# Reading a nanobody interface with a DUF5333 protein

The target is a DUF5333 domain-containing protein from Rhodobacterales.

Target sequence: MFRLTQIALALSLTVTAGMAQALPPLGDNPRVRAEFLSAAVGDEIRKNCPTISARFFRVMARAKELEDYALSLGYTKDDITRMRKDPANKAELKRLRDTYLAQNGVTPGDAESYCRLGLAEIEKNSLTGWLLRAN

Starting nanobody, numbered sequentially along its chain: QVQLVETGGGSVQAGDSLTLSCAASERISSNAVLGWYRQVPGKEREPVAALEVINGATNYADSVEGRFTISRDNAKNTMYLRMSSLKPEDTAVYYCAAHLPETLHWFDTYWGQGTQVTVSS

A model of the two together, with the target as the first chain:
Amino acid sequence: MFRLTQIALALSLTVTAGMAQALPPLGDNPRVRAEFLSAAVGDEIRKNCPTISARFFRVMARAKELEDYALSLGYTKDDITRMRKDPANKAELKRLRDTYLAQNGVTPGDAESYCRLGLAEIEKNSLTGWLLRAN
Amino acid sequence: QVQLVETGGGSVQAGDSLTLSCAASERISSNAVLGWYRQVPGKEREPVAALEVINGATNYADSVEGRFTISRDNAKNTMYLRMSSLKPEDTAVYYCAAHLPETLHWFDTYWGQGTQVTVSS
Repeated sequence: MFRLTQIALALSLTVTAGMAQALPPLGDNPRVRAEFLSAAVGDEIRKNCPTISARFFRVMARAKELEDYALSLGYTKDDITRMRKDPANKAELKRLRDTYLAQNGVTPGDAESYCRLGLAEIEKNSLTGWLLRAN
Repeated sequence: QVQLVETGGGSVQAGDSLTLSCAASERISSNAVLGWYRQVPGKEREPVAALEVINGATNYADSVEGRFTISRDNAKNTMYLRMSSLKPEDTAVYYCAAHLPETLHWFDTYWGQGTQVTVSS
């Protein structure tokens, strides 16, 4: 089942919109943060290393599991959409991604540096490496 | 906004080959992942094949690996699903999709309208 990121804006449909829960911002959740960072790093690796690709069906299944996790904690699909669309959250994710890449020896424009990181992540079966495949 | 249109569906006999086409209304980003999915009435839509535009890498569902091939022409506006050794179990509505990721967990997806493939014994 692919209920993909076209989640939309169904805010107007939910009866619970007026029964807000006092939940912390979803973007502060440790699992959500770790998974977003790993996915952002993995996406940069596949775009910049020609011999590494995404395990795309695994990627899609994991994204759904993460959505289900947020829903199980009481967040709504609208909460997830707002977190994803928030420019401050996007900017923070980009900074964290770029910091991780730099700290791990990646140089922008240097495909070999991305490939080296991708292979290391795959070898240690990190969350990032689990989403990737060497070809 | 990208619009996708599938063509090439139809009725064939088991063992036949059939090729589906998916035309995009505009150029698809090199960061995109293109996909084919199928849905049998009463069941959820399931993935069949995917292709990363930037590197050409493909993924296939186990049930079709070795029989189906996803491809894209060099003009970058049309993708294909070549289906060989078709089985009655391949009967479904087939949808093409373009996934435009921000990260591997977050992407916008554009869907075609679907095309019916029916495989008779």

All structures and effects described here come from computation, not from laboratory measurement.

## Mutant 1

What follows from swapping the binder's leucine 104 to valine and histidine 105 to asparagine? In CDR3, Leu104 packs against target Ala39, Gly42, Asp43, Ala54 and Val59, and His105 against Glu35, Ala39, Arg62 and Ala63.

The pair is predicted to be harmless, and the starting design remains the baseline. The binder shifts: Val104 meets target Leu93 and Lys94, and Asn105 hydrogen-bonds to the Arg84 backbone. These contacts may offset those lost.

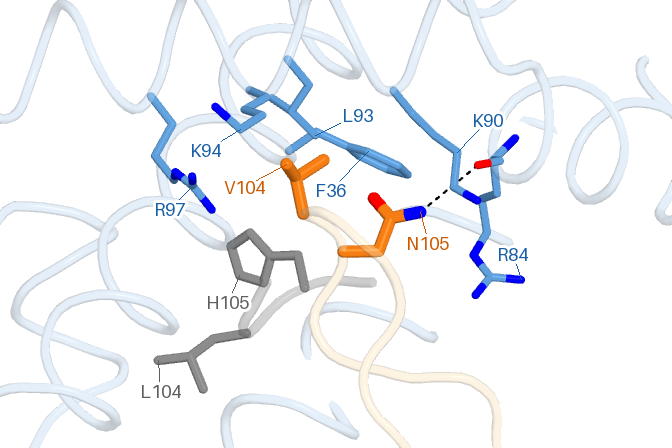
Leucine 104 to valine and histidine 105 to asparagine near target Arg84, Leu93 and Lys94, with old side chains gray (laid onto the new pose), new ones orange and target residues blue. Here and below, any dashes link polar atoms that lie close in one sampled model; some don't hold up in repeat predictions, and the text doesn't count them.

## Mutant 2

How does the binder fare with glutamate 102 to arginine, leucine 104 to tyrosine and tryptophan 106 to arginine? Glu102 forms salt bridges with target Arg84 and Lys90, Leu104 sits by Ala39 and Val59, and Trp106 touches Phe36, Met83 and Arg84.

It is far less likely to bind, by the model, which finds no reliable pose. The arginines may be repelled by the basic patch and tyrosine may be too bulky, but their effects cannot be separated.

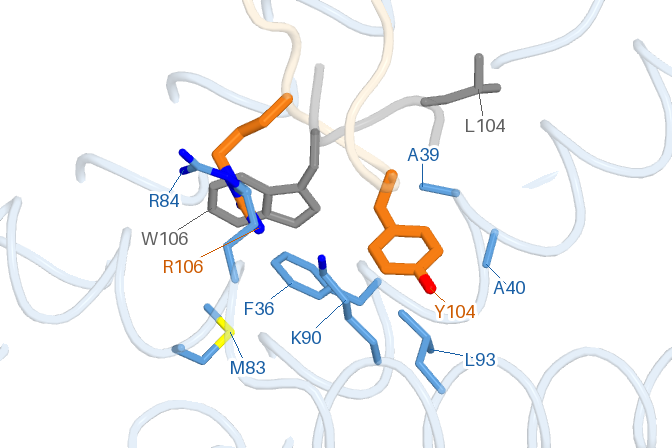
Leucine 104 to tyrosine and tryptophan 106 to arginine, with target Phe36, Ala39, Arg84 and Lys90.

## Mutant 3

What does glutamate 52 to asparagine do in CDR2? The binder's Glu52 pairs with target Arg46, rests on Ser53 and Ala54, and hydrogen-bonds to the Ala54 backbone.

This swap is predicted to weaken binding. Asn52 keeps only Ser53, probably because it is too short to reach the Ala54 backbone.

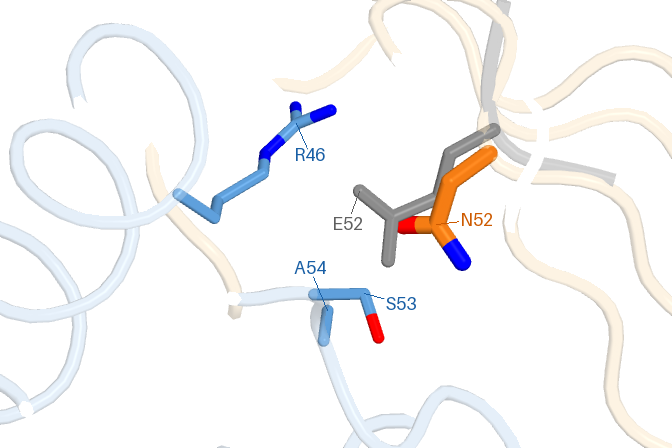
Glutamate 52 to asparagine, beside target Arg46, Ser53 and Ala54.

## Mutant 4

What about leucine 104 to lysine, where the binder covers target Ala39, Gly42, Asp43, Ala54 and Val59?

The change is computed to be unfavorable. The binder moves, and Lys104 lies against target Lys90 instead. A charged tip likely suits the largely nonpolar original site poorly, despite Asp43.

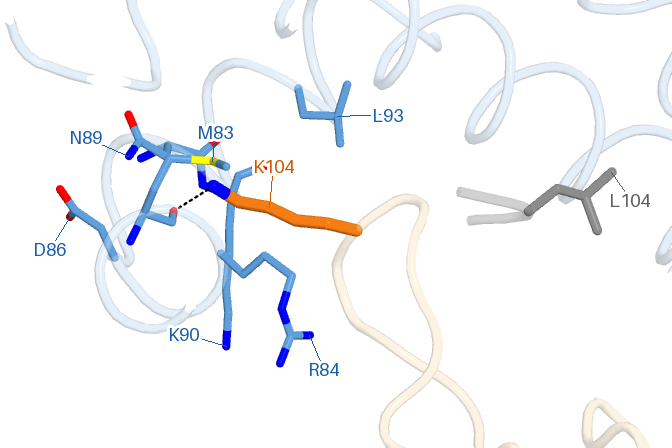
Leucine 104 to lysine near target Arg84, Lys90 and Leu93, with the old binder laid onto the new pose.

## Mutant 5

Does phenylalanine 107 to threonine matter? This CDR3 residue has no lasting contact with the target.

Predicted binding is essentially unchanged, and the baseline stands. Thr107 makes no lasting contact either, so there was presumably little to lose.

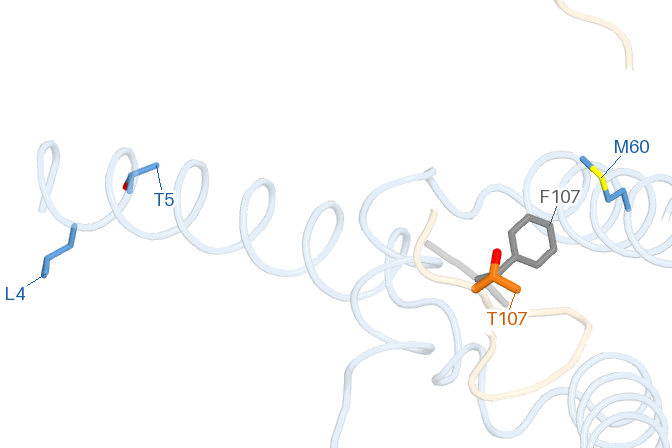
Phenylalanine 107 to threonine, with target Leu4, Thr5 and Met60.

## Mutant 6

What comes of asparagine 31 to aspartate, alanine 57 to threonine and proline 101 to tyrosine? In CDR1, Asn31 bonds through its backbone to target Arg46 and touches Lys47. Ala57 grazes target Ser53 and Asn135, and Pro101 grazes Asp43 and Arg46.

Together they are predicted to impair binding severely. Asp31 loses its hold, Thr57 stays peripheral, and Tyr101 leans on target Arg46. Disturbance around that arginine is a possible cause, though no single swap can be blamed.

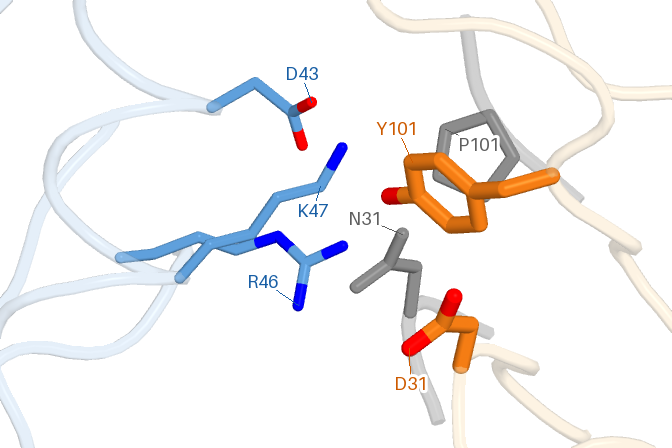
Asparagine 31 to aspartate and proline 101 to tyrosine, near target Asp43, Arg46 and Lys47.

## Mutant 7

How do valine 33 to threonine, glutamate 52 to glutamine and glutamate 102 to aspartate combine? The binder's Val33 touches target Phe56, Glu52 engages Arg46, Ser53 and Ala54, and Glu102 pairs with Arg84 and Lys90.

The set is computed to be neutral and is not kept. Thr33 and Asp102 preserve their partners. Gln52 loses the salt bridge but, unlike asparagine, retains the Ala54 backbone bond, suggesting that reach matters more than charge.

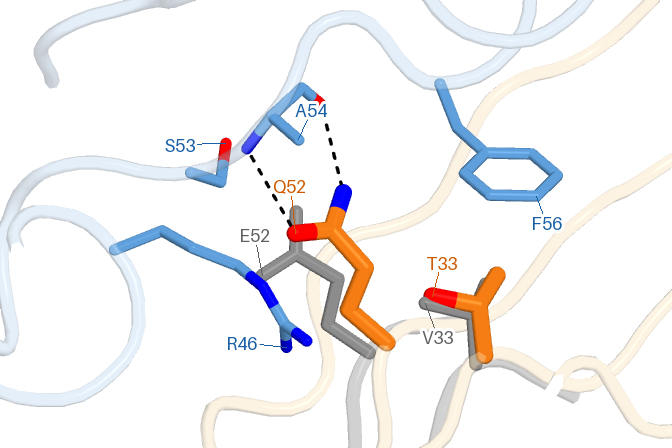
Glutamate 52 to glutamine and valine 33 to threonine, with target Arg46, Ala54 and Phe56.

## Mutant 8

What is the effect of histidine 105 to leucine? The binder's histidine lies against target Glu35, Ala39, Arg62 and Ala63, all in helices.

Leucine is predicted to strengthen binding and enters the baseline. It keeps those neighbors and adds target Val59, while binder Phe107 reaches Ala63. A nonpolar side chain probably fits better among these alanines and valine.

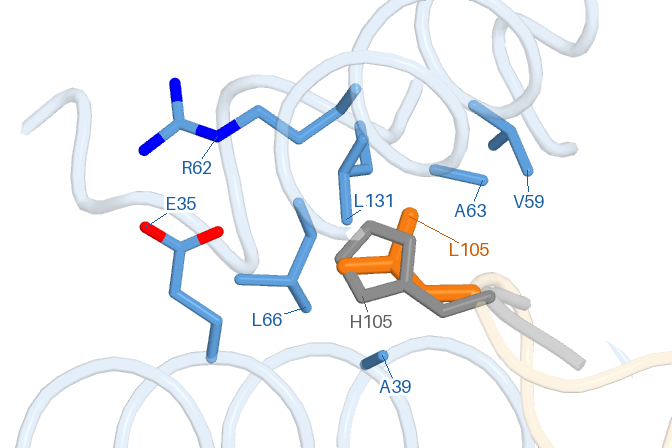
Histidine 105 to leucine, among target Glu35, Ala39, Val59, Arg62 and Ala63.

## Mutant 9

What happens with isoleucine 54 to aspartate and glutamate 102 to tyrosine? In this baseline, Ile54 rests on target Lys47 and Glu102 pairs with Lys90.

The combination is predicted to be harmful. Asp54 gains a salt bridge to target Arg46 and Tyr102 moves to Arg46 and Phe56, but binder Asn31 loses Arg46 and Lys47. The new contacts apparently fail to repay the old.

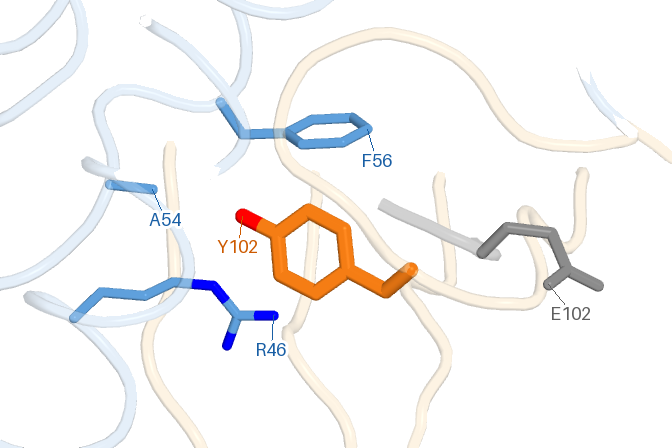
Glutamate 102 to tyrosine near target Arg46, Ala54 and Phe56, with the old binder laid onto the new pose.

## Mutant 10

Where do valine 33 to isoleucine, proline 101 to leucine and tryptophan 106 to serine lead? The binder's Val33 touches target Phe56, Pro101 skims Asp43 and Arg46, and Trp106 covers Phe36, Arg84, Lys90 and Leu93.

This mutant is computed to be favorable, and all three swaps carry forward. Ile33 and Leu101 keep the same neighbors. Ser106 stays by target Phe36 and hydrogen-bonds to Arg84, while binder Glu102 adds salt bridges to Arg84 and Lys85. Removing the large ring may let the loop settle closer, although serine's share is not isolated.

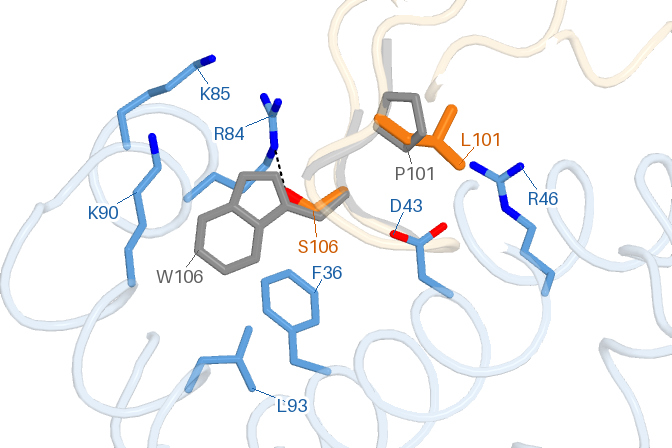
Tryptophan 106 to serine and proline 101 to leucine, with target Phe36, Arg46, Arg84 and Lys85.

## Mutant 11

How does glutamate 52 to glutamine perform alone? The binder's Glu52 still contacts target Arg46, Ser53 and Ala54.

It is predicted to be harmless, without displacing the baseline. Gln52 keeps the Ala54 backbone bond, so the Arg46 salt bridge appears dispensable.

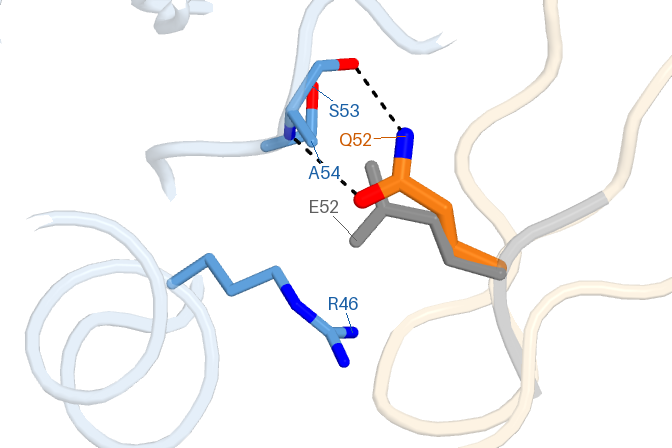
Glutamate 52 to glutamine, next to target Arg46, Ser53 and Ala54.

## Mutant 12

What if glutamate 52 to glutamine accompanies leucine 100 to glutamate? Glu52 holds target Arg46, Ser53 and Ala54, whereas Leu100 in CDR3 has no regular partner.

The model finds the mutant about as likely to bind, so neither swap stays. Gln52 again bonds to target Ala54, and Glu100 finds no partner, which probably explains why its charge matters little.

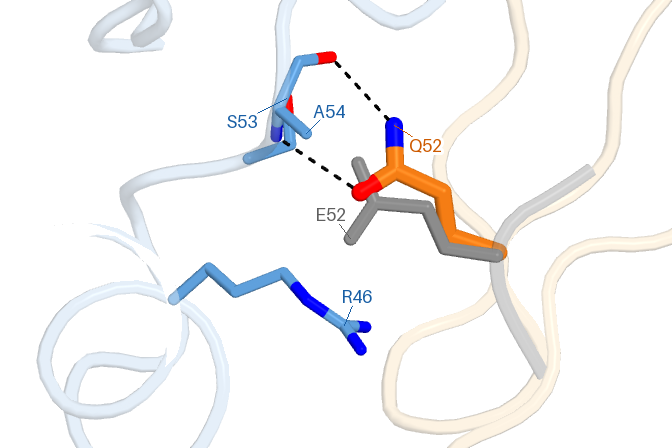
Glutamate 52 to glutamine, with target Arg46, Ser53 and Ala54.

## Mutant 13

What does glutamate 102 to aspartate change, now that this binder residue pairs with target Arg84, Lys85 and Lys90?

The computed effect is negligible, and glutamate remains. The shorter Asp102 reaches only Lys90, hinting that the other salt bridges add little.

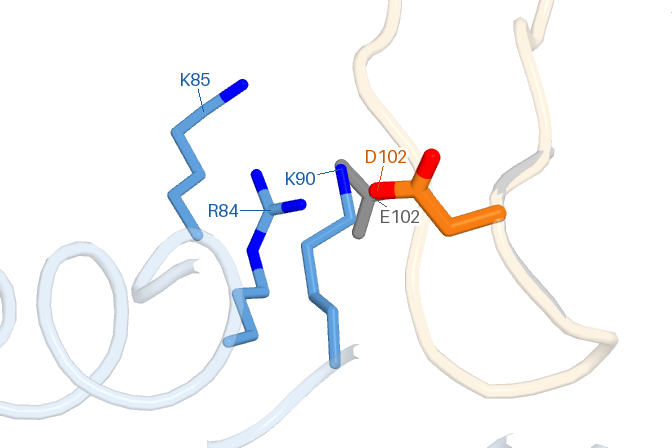
Glutamate 102 to aspartate, near target Arg84, Lys85 and Lys90.

## Mutant 14

What results from asparagine 59 to glycine, leucine 101 to aspartate and threonine 103 to valine? In CDR2, Asn59 bonds to the target's Ala54 backbone and touches Phe56. Leu101 skims target Asp43 and Arg46, and Thr103 rests on Ala39 and Ala40.

These swaps are predicted to impair binding. Gly59 only brushes target Phe57, Asp101 has no stable contact, and Val103 trades its packing for a backbone bond to Asp43. Lost packing is a plausible cause, with individual shares unknown.

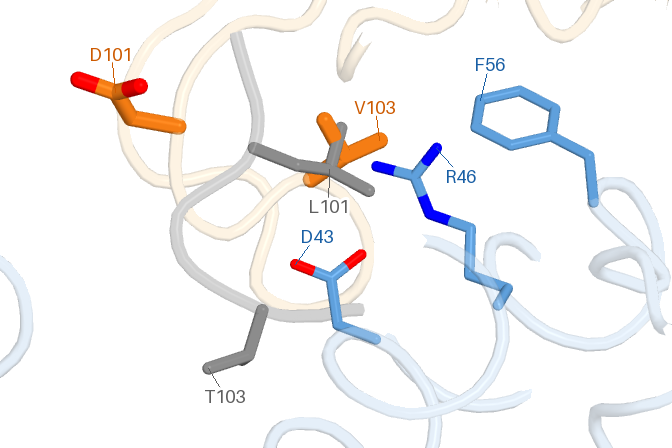
Threonine 103 to valine and leucine 101 to aspartate near target Asp43, Arg46 and Phe56, with the old binder laid onto the new pose.

## Mutant 15

How does the binder respond to asparagine 59 to glutamate and leucine 105 to phenylalanine? Asn59 contacts target Ala54 and Phe56, and Leu105 sits among Glu35, Ala39, Val59, Arg62, Ala63 and Leu131.

The pair is predicted to improve binding and joins the baseline. Glu59 packs against target Arg55 and Phe57 and hydrogen-bonds to the backbone of Phe56 and Phe57. Phe105 extends to Phe36 and Leu66, seemingly filling the pocket more fully. Either swap could be responsible.

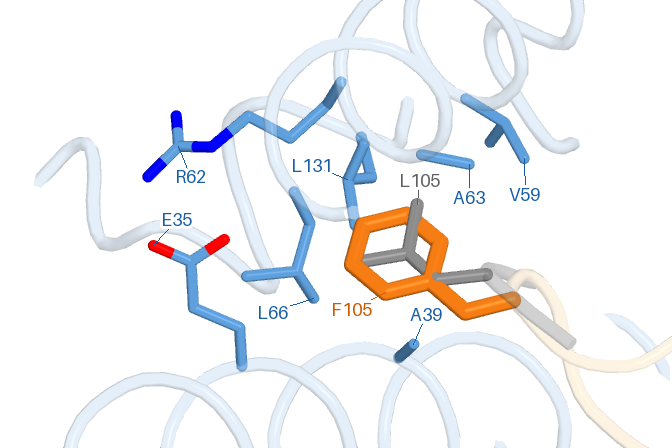
Leucine 105 to phenylalanine, among target Ala39, Val59, Ala63, Leu66 and Leu131.

## Mutant 16

What do asparagine 31 to leucine, leucine 104 to glycine and phenylalanine 107 to tyrosine produce? The binder's Asn31 holds target Arg46 and Lys47, Leu104 contacts Ala39, Gly42, Asp43, Val59 and Leu131, and Phe107 touches Phe56.

The mutant is computed to be strongly unfavorable. Leu31 and Tyr107 preserve their contacts, but Gly104 has only a backbone bond to target Asp43. The emptied space is the likeliest cause, though it is not tested alone.

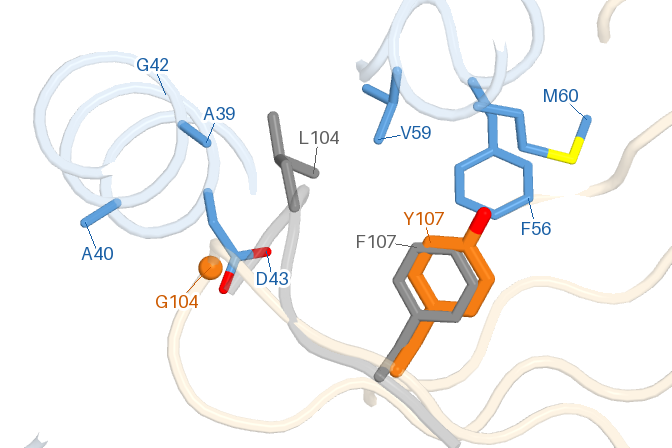
Leucine 104 to glycine and phenylalanine 107 to tyrosine, with target Ala39, Asp43, Phe56 and Val59.

## The resulting design

Mutant 15 is the best overall, far more likely to bind than the start, by the model. It carries valine 33 to isoleucine, asparagine 59 to glutamate, proline 101 to leucine, histidine 105 to phenylalanine and tryptophan 106 to serine.

Final sequence: QVQLVETGGGSVQAGDSLTLSCAASERISSNAILGWYRQVPGKEREPVAALEVINGATEYADSVEGRFTISRDNAKNTMYLRMSSLKPEDTAVYYCAAHLLETLFSFDTYWGQGTQVTVSS

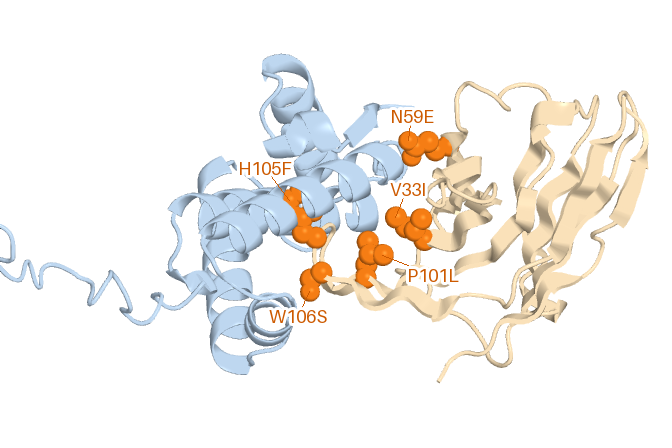
The final complex, with the target pale blue, the binder pale orange and side chains that differ from the start as orange spheres.

## What the target wants

The predictions favor nonpolar side chains at binder positions 104 and 105: leucine against target Ala39 and Val59, and leucine or phenylalanine in the pocket by Ala63. Binder Ile33, His99 and Phe107 cover target Phe56, while framework Tyr37 and Pro47 meet Met60.

Around this core, they favor glutamate or glutamine at binder position 52 to reach the target's Ala54 backbone, and an acid at 102 facing Lys90. Binder Glu59, bonding to the target backbone, and Ser106, bonding to Arg84, belong to favorable combinations.

The model disfavors asparagine at 52 and lysine at 104. With less certainty, because the swaps come in groups, it also argues against glycine or tyrosine at 104, arginines facing target Arg84 and Lys90, and disturbing the hold of binder residue 31 on Arg46 and Lys47.